# Substitutions in a minibinder against a bacterial Zn-ribbon OB-fold protein

The target is a bacterial Zn-ribbon domain-containing OB-fold protein. Its binding site combines an exposed β-strand edge, a largely hydrophobic sheet face, and neighboring helices and loops rich in aromatic residues and proline.

Target sequence: MITNMNIREILKQKLGCKDEDFDRPMPVPAPWSMPFWDAARKRKLVLKKCTCCGHIDHPPYLYCTSCSEEECEWIEASGKATLYAYAVNVYGVPFAFMEDLPYVLALVDLPEGPRMISNIVGCDPKDLKNGMELKVVFDDVSPEITLPKWKPVSK

Starting 69-residue minibinder: GEEEEDKILARLEITVKGKTKTVDVTERTLKEYEKEAEKDKEGYFIRDIFPSMKAAIAALIYYAKKLDQ

Predicted structure:
């Protein structure tokens, strides 16, 4: 792997990257989203369900997007999803993510209702098909932060 | 200048319902993608999960809607 000292300058020249684009970005959890993050560290996917109308949001907003009430409960999701849409970078991957190639961004539909932005891992992107079944996996991106990502069901 | 707004920041292949489109993300098109992404109010979770992939995320959201129609 090329050392980080030269790649930052190249990417700033070629792509207009800012210095903060080279830091390994970690999520900054909001206080109202902490149950999601705590569960992810325990390899569980939880979703925020409004207790007033039953609507399930993801991301977990402070107020329900359907009825605007704040009171919620956290439910464990099945850990299943289907692939709605995906993007494969041909060019312009930030340096912090070049070791994660092939890097696949995805919109996945959970049977619980929400659509989630995440990553597909564990496969050649050429094998991806819209509507395929996915299972959640958990990636420890730092000692403090675990990200739910998705892989094709092995069958 | 205006030529800088047409500089390609990223090139993506976006696939929805079996339709694939190659998308060039420039500063000019990124402004449009960000406006559509900001309609997802409290989009802090996108920032929380993918802060350095903002352009690609915005483009995916934008074109998933367009290609699904």
């Amino acid at each position: 792997m090329i050392t980080n000292m030269n790649i930052r300058e190249i990417l700033k020249q070629k792509l207009g990257c800012k210095d903060e684009d080279f830091d390994r970005p970690m999520p900054v959890p909001a206080p109202w989203s902490m149950p999601f993050w705590d569960a992810a560290r325990k390899r569980k996917l939880v979703l925020k369900k409004c207790t007033c109308c039953g609507h399930i949001d993801h991301p977990p907003y402070l107020y329900c997007t359907s009825c605007s009430e704040e009171e919620c409960e956290w439910i464990e999701a099945s850990g299943k999803a289907t692939l709605y849409a995906y993007a494969v970078n041909v060019y312009g991957v930030p340096f912090a993510f070049m070791e994660d190639l092939p890097y696949v961004l995805a919109l996945v539909d959970l049977p619980e209702g929400p659509r989630m932005i995440s990553n597909i891992v564990g496969c050649d992107p050429k094998d991806l098909k819209n509507g395929m079944e996915l299972k959640v996996v958990f990636d420890d991106v730092s000692p403090e932060i675990t990200l739910p990502k998705w892989k094709p069901v092995s069958k | 200048g205006e030529e800088e707004e047409d500089k390609i920041l990223a090139r993506l292949e976006i696939t929805v319902k079996g339709k694939t489109k190659t998308v060039d993300v420039t500063e000019r098109t990124l402004k449009e993608y960000e406006k559509e992404a900001e309609k997802d109010k409290e989009g802090y979770f996108i920032r929380d999960i993918f802060p350095s992939m903002k352009a690609a995320i915005a483009a995916l959201i934008y074109y998933a809607k367009k290609l699904d129609q």

All structures and binding changes described here are computed, and none is confirmed by experiment. Each trial modifies the template, the best design so far, and is compared with it. Target residues are labeled as such; all others belong to the binder.

## Trial 1: Ile49→Val

Ile49, in helix 3, rests against target Trp37. The Ile49→Val variant shows essentially unchanged predicted binding, and the template stays. Valine keeps that contact, while Phe50 reaches target Leu147. Isoleucine's extra carbon appears dispensable in this setting.

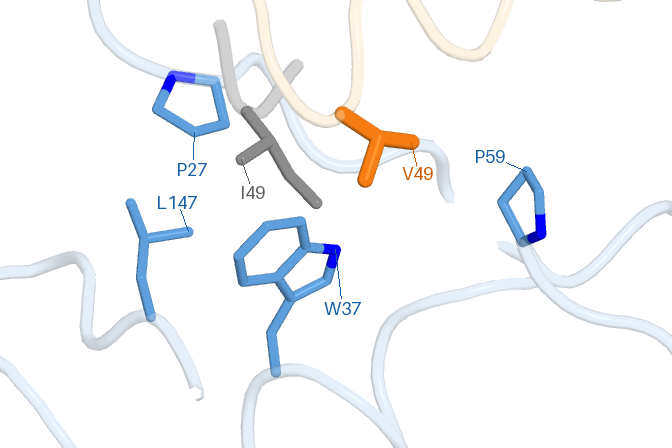
Ile49→Val, with the old side chain in gray, the new one in orange, and target Pro27, Trp37, Pro59 and Leu147 in blue. In every panel, a dashed line is a polar contact in that particular model; only those that persist from model to model count as bonds in the text.

## Trial 2: Ile8→Phe

Loop residue Ile8 lies against target Tyr91. The complex bearing Ile8→Phe is predicted to be about as tight as the template's, so isoleucine stays. Phenylalanine meets the same tyrosine, but Arg11 stops packing there, possibly offsetting any benefit from the ring.

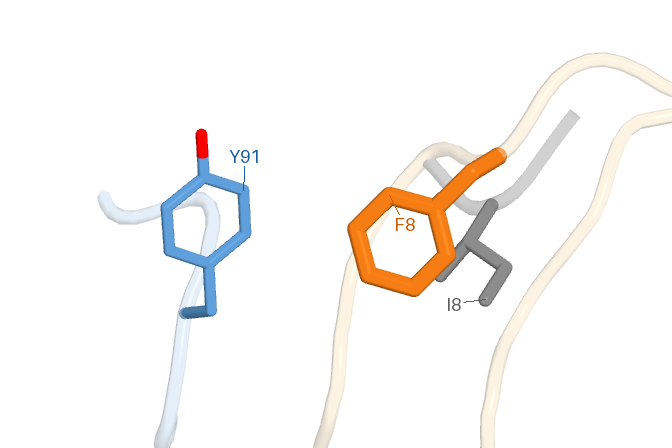
Ile8→Phe beside target Tyr91.

## Trial 3: Lys7→Arg

Lys7, also in a loop, has no lasting contact with the target. Applied to the template, Lys7→Arg is computed to be binding-neutral and is not kept. Arginine likewise finds no partner, so this charge-preserving exchange probably matters little to the interface.

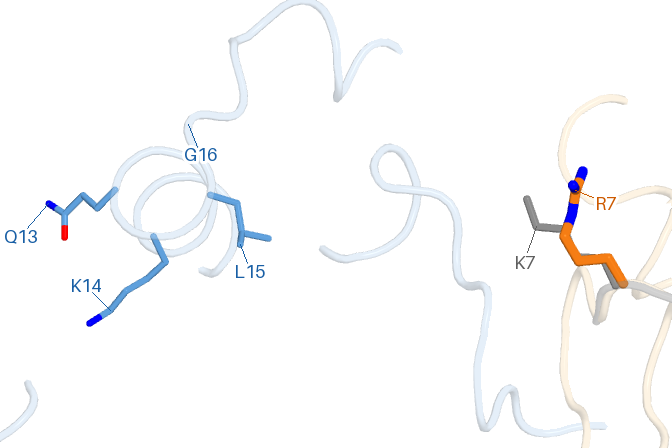
Lys7→Arg with target Gln13, Lys14, Leu15 and Gly16.

## Trial 4: Lys17→Gln

Loop residue Lys17 hydrogen-bonds through its backbone to target Asn130. The Lys17→Gln change does not appreciably alter predicted affinity and is set aside. Glutamine preserves the bond, as expected for a main-chain interaction, although Thr15 loses its own bond to that asparagine.

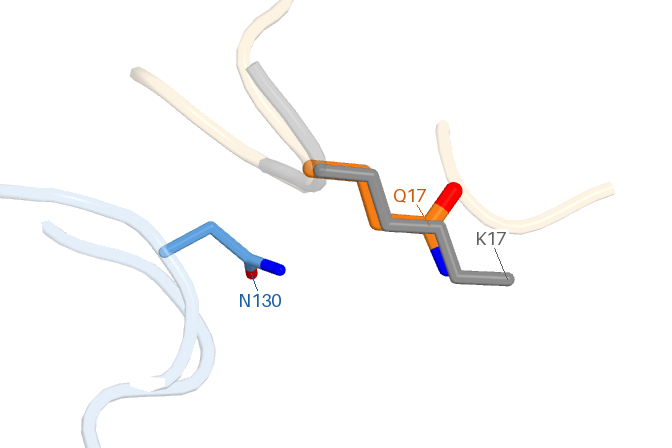
Lys17→Gln beside target Asn130.

## Trial 5: Tyr44→Phe

Tyr44, in helix 3, contacts target Trp32 and Tyr61. With Tyr44→Phe, modelled binding holds steady, and the template stands. Phenylalanine only grazes target Tyr61; the contacts do not explain why the reduced packing costs so little.

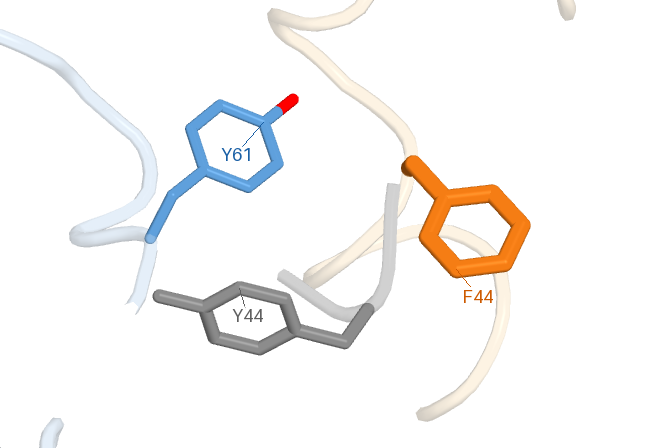
Tyr44→Phe near target Tyr61, with the old binder overlaid on the new pose.

## Trial 6: Val16→Phe and Phe50→Leu

Val16, in strand 1, touches target Tyr84 and Ala85, while loop residue Phe50 touches target Ile117 and Ser118. The predicted grip of this variant loosens, and both substitutions are dropped. Phe16 keeps valine's partners, whereas Leu50 shifts to target Pro94. Losing an aromatic ring from the sheet face may be responsible, but added bulk at position 16 cannot be excluded.

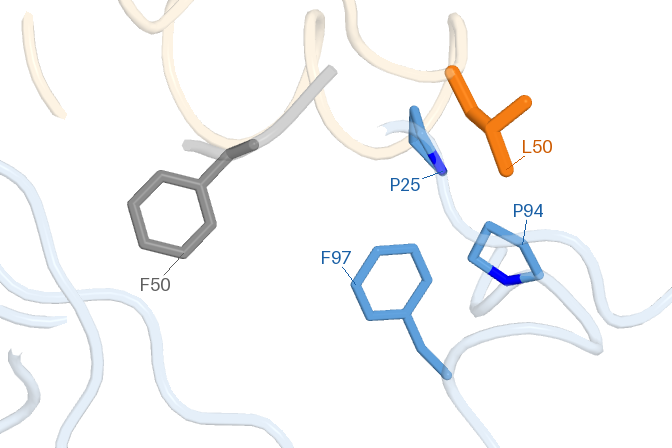
Phe50→Leu with target Pro25, Pro94 and Phe97, the old binder overlaid on the new pose.

## Trial 7: Ala64→Met

Ala64, in helix 4, lightly brushes target Tyr84, Ala85 and Leu107. The Ala64→Met variant shows poorer predicted binding and is discarded. Methionine makes fuller contact with target Tyr84 and Leu107, but its long side chain may keep the helix from seating closely.

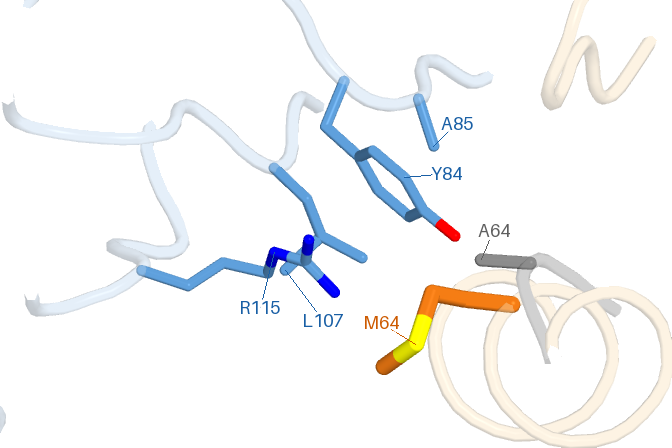
Ala64→Met with target Tyr84, Ala85, Leu107 and Arg115.

## Trial 8: Arg11→Asn and Leu60→Arg

Arg11, in strand 1, lies against target Val90 and Tyr91 and pairs with their backbone. Leu60, in helix 4, covers target Ala85 to Ala87 and Leu105 to Leu107. The complex bearing both substitutions is predicted to be far looser, and the template stays. The binder can no longer be placed reliably on the target. Burying arginine's charge in a hydrophobic patch is a plausible cause, although Asn11 may contribute.

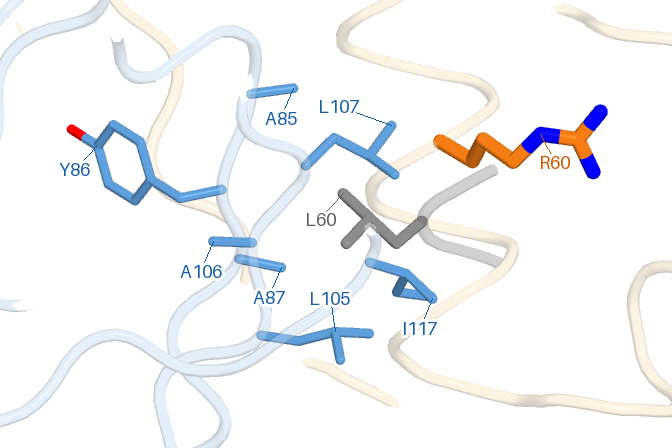
Leu60→Arg with target Ala85 to Ala87, Leu105 to Leu107, and Ile117.

## Trial 9: Asp68→Asn

Asp68, in helix 4, both touches and hydrogen-bonds to target Tyr84. Applied to the template, Asp68→Asn is predicted to be binding-neutral and is not adopted. Asparagine loses the packing but retains the bond, suggesting that a negative charge is unnecessary here.

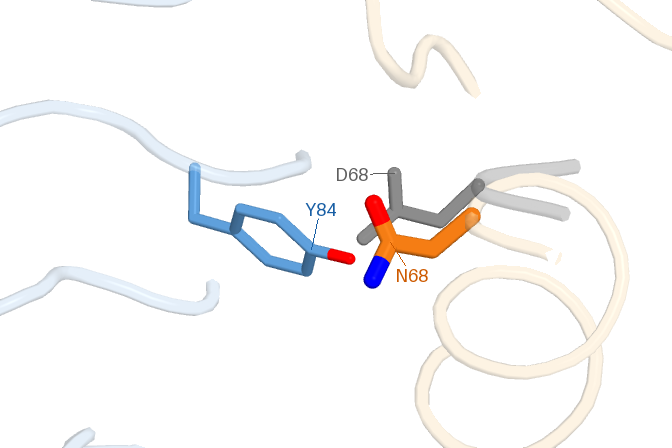
Asp68→Asn beside target Tyr84.

## Trial 10: Asp40→Gln and Glu42→Tyr

Asp40, in helix 2, and Glu42, in helix 3, each make only glancing contact with target Tyr61. Together, the changes increase predicted affinity, and this variant becomes the template. Gln40 has no persistent partner. Tyr42 lies against target Pro59 and Ile117 and hydrogen-bonds to the backbone of target Arg115, while Ile61 also reaches target Ile117. Tyrosine's nonpolar ring and polar tip plausibly explain the gain, though neither substitution is tested alone.

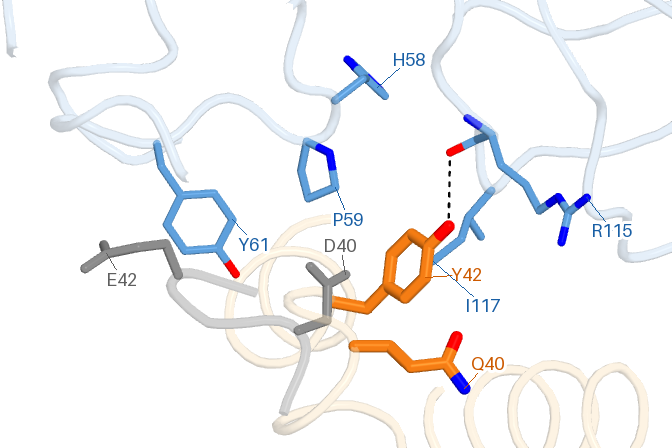
Glu42→Tyr and Asp40→Gln with target His58, Pro59, Tyr61, Arg115 and Ile117, the old binder overlaid on the new pose.

## Trial 11: Ile49→Val

In the new template, Ile49 still rests against target Trp37. With Ile49→Val, modelled binding rises, and valine is carried forward. Val49 touches target Pro27 and Trp37, and Ile46 replaces Ile61 against target Ile117. Since the same substitution is neutral in trial 1, its benefit seems to depend on the changes at positions 40 and 42, perhaps through a different seating of helix 3.

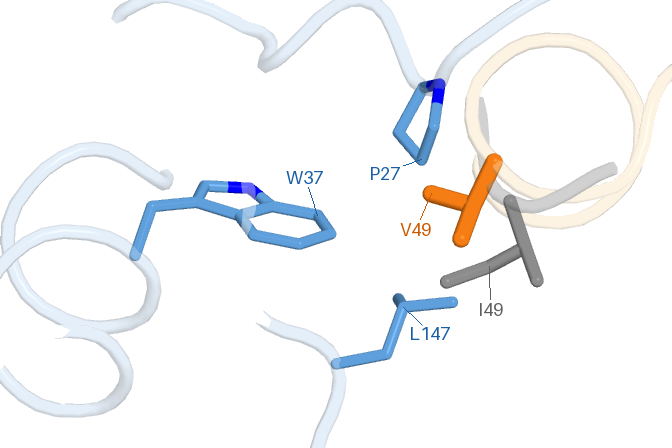
Ile49→Val with target Pro27, Trp37 and Leu147.

## Trial 12: Lys41→Glu and Phe45→Leu

Loop residue Lys41 lies along target Tyr61 and bonds to it through its own backbone; Phe45, in helix 3, contacts target Pro59. The predicted grip of this variant loosens greatly, and neither substitution is kept. Glu41 retains only the hydrogen bond, and Leu45 moves to target Ile117. Although Ile14 gains contact with target Ala87, Tyr42 loses its bond to target Arg115, and Tyr44 disengages from target Trp32. Either substitution, or both, may unsettle the aromatic face of helix 3.

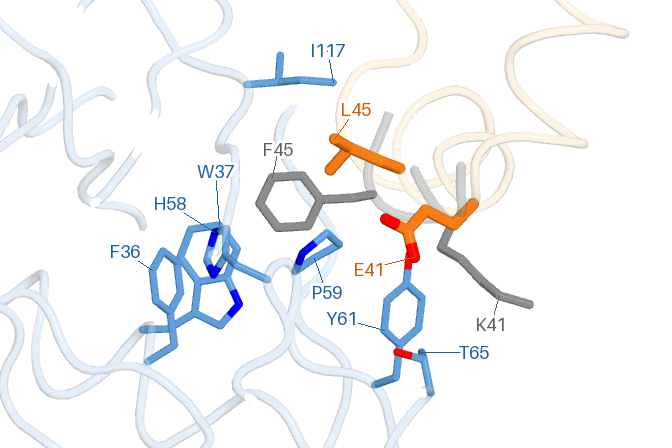
Phe45→Leu and Lys41→Glu with target residues including Phe36, Trp37, Pro59, Tyr61 and Ile117.

## Trial 13: Phe50→Tyr

Loop residue Phe50 now contacts target Ile117. The Phe50→Tyr variant shows about the same predicted binding, so phenylalanine stays. Tyrosine touches target Leu105, Ile117 and Leu147 and hydrogen-bonds to target Asn119. These additions may merely repay the cost of removing water from its hydroxyl.

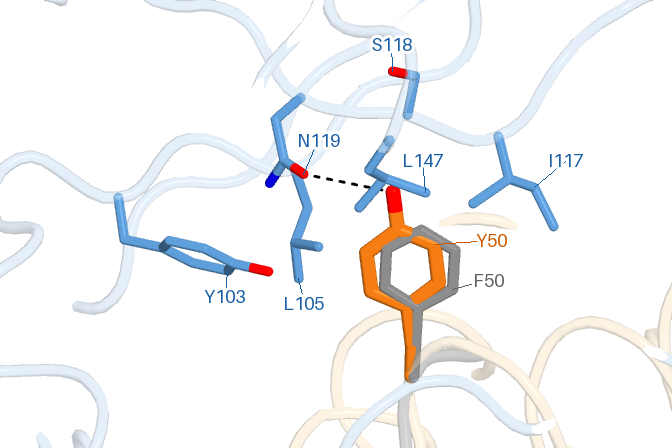
Phe50→Tyr with target residues including Leu105, Ile117, Asn119 and Leu147.

## Trial 14: Glu13→Leu and Val49→Leu

Glu13, in strand 1, pairs with the backbone of target Val88 and touches target Val90; Val49 meets target Pro27 and Trp37. The complex bearing both leucines is predicted to be looser, and the template stands. Leu13 reproduces glutamate's contacts. Leu49 additionally reaches target Leu147, while Phe45 gains target Phe36 and Phe50 gains target Leu105. These added contacts do not explain the decline; leucine's shape may fit position 49 poorly, but its effect is not isolated.

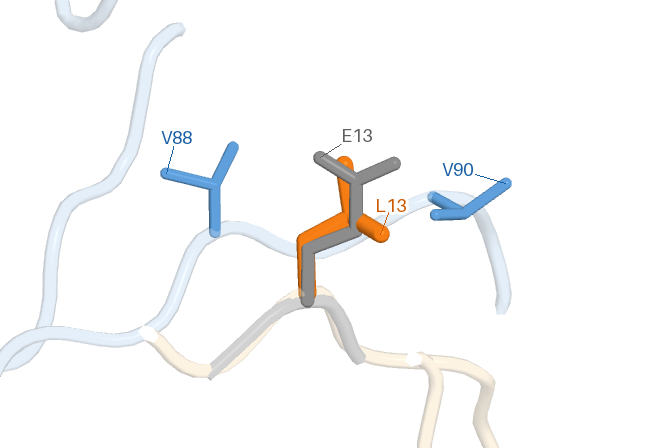
Glu13→Leu beside target Val88 and Val90.

## Trial 15: Glu13→Ile

Glu13, paired with target Val88 and touching target Val90, now changes alone. Applied to the template, Glu13→Ile is computed to be binding-neutral and is not retained. Isoleucine keeps both interactions. This tolerance of a hydrophobic residue points indirectly to Leu49 as the liability in trial 14.

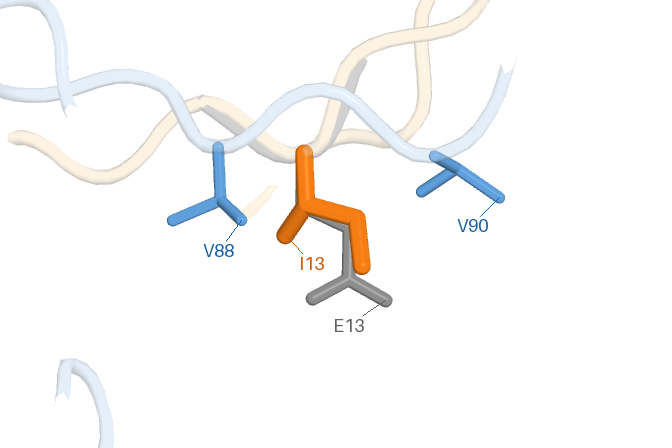
Glu13→Ile beside target Val88 and Val90.

## Trial 16: Ile57→Phe

Ile57, in helix 4, sits against target Leu105 and Ile117. The Ile57→Phe change increases predicted affinity and enters the template. Phenylalanine keeps both partners and extends to target Ser118. Tyr42 gains target Leu107 and Phe45 gains target Phe36 and Trp37, while Phe50 leaves target Ile117. The broad ring probably covers the hydrophobic sheet more completely.

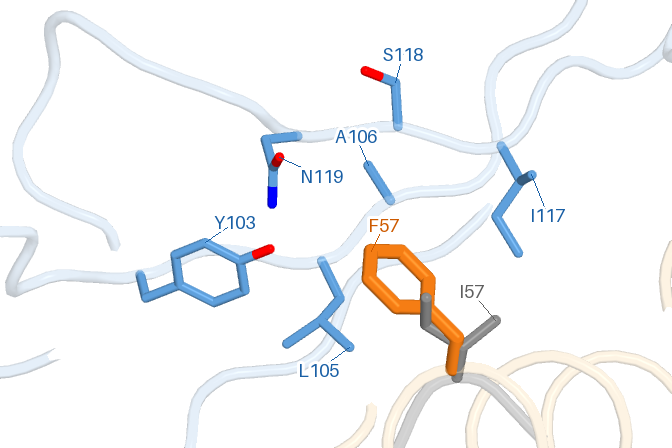
Ile57→Phe with target residues including Tyr103, Leu105, Ile117 and Ser118.

## Trial 17: Ala10→Lys

Ala10, in strand 1, skims target Asn89, Tyr91 and Gly92. With Ala10→Lys, modelled binding holds steady, and alanine stays. Lysine rests against target Gly92, while Thr15, Phe45 and Val49 lose their respective interactions with target Asn130, Phe36 and Leu147. The position seems open enough to accommodate a long, charged side chain.

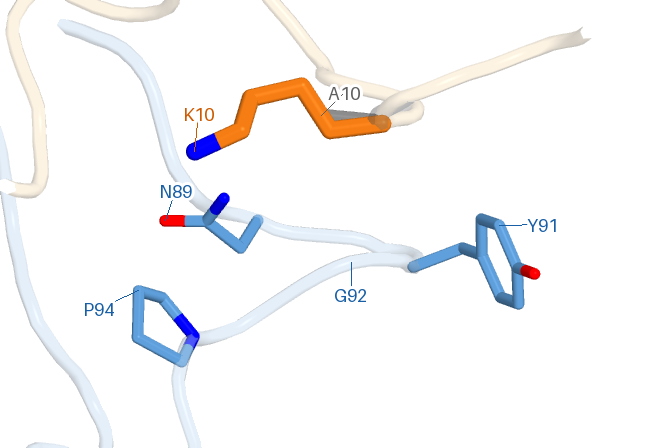
Ala10→Lys with target Asn89, Tyr91, Gly92 and Pro94.

## Trial 18: Glu13→Asp

In this template, Glu13 only pairs with the backbone of target Val88. The predicted grip of the Glu13→Asp variant neither tightens nor loosens, and the template is unchanged. Aspartate keeps the pairing and touches target Val90. As with isoleucine, the main chain appears to matter more than the side chain.

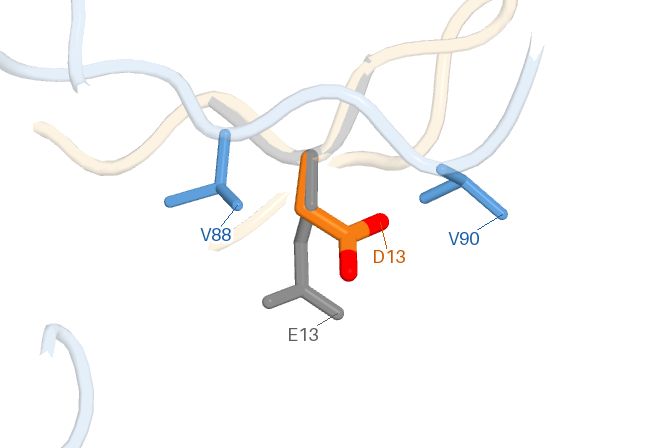
Glu13→Asp beside target Val88 and Val90.

## The resulting design

The best design comes from trial 16 and carries Asp40→Gln, Glu42→Tyr, Ile49→Val and Ile57→Phe. It is predicted to bind far better than the starting design, and its interface is modelled with confidence.

Final sequence: GEEEEDKILARLEITVKGKTKTVDVTERTLKEYEKEAEKQKYGYFIRDVFPSMKAAFAALIYYAKKLDQ

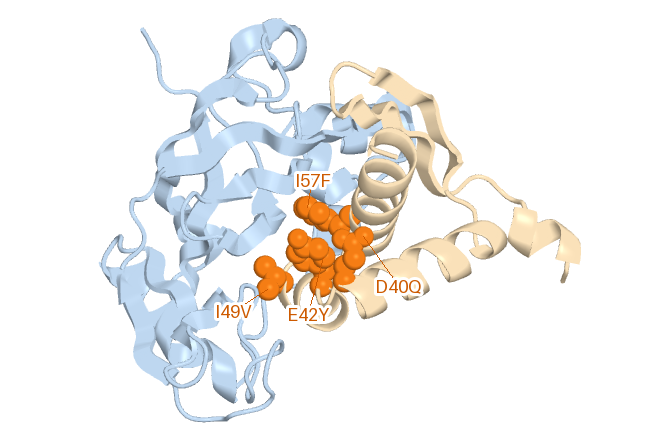
The final complex, with the target in pale blue, the binder in pale orange, and side chains that differ from the start as orange spheres.

## What the predictions favor against this target

The predictions favor a binder strand whose backbone, at positions 11, 13 and 15, pairs with target Tyr86, Val88, Val90 and Tyr91. Side chains in and around this strand allow some freedom, since single substitutions at positions 7, 8, 10, 13 and 17 are neutral.

On the target's sheet, they favor nonpolar helix 4 residues matched to the available space: phenylalanine at 57 against target Leu105 and Ile117, leucine at 60, and a small alanine at 64. At position 68, either aspartate or asparagine supplies the hydrogen bond to target Tyr84.

Around target Trp32, Trp37, Pro59 and Tyr61, they favor an aromatic face on helix 3. This comprises Tyr42 (introduced with Gln40), tyrosine or phenylalanine at 44, and Phe45, with Lys41 alongside. A compact valine is preferred at 49 once Gln40 and Tyr42 are present, and either phenylalanine or tyrosine serves at 50.

The predictions argue against methionine's bulk at 64. With less certainty, because the substitutions come in pairs, they also disfavor a charge at 60 and leucine at 45, 49 or 50; the accompanying Asn11, Glu41 and Phe16 remain suspect too. Extra contacts alone do not ensure better predicted binding, which appears to depend on how well each side chain fits among its neighbors.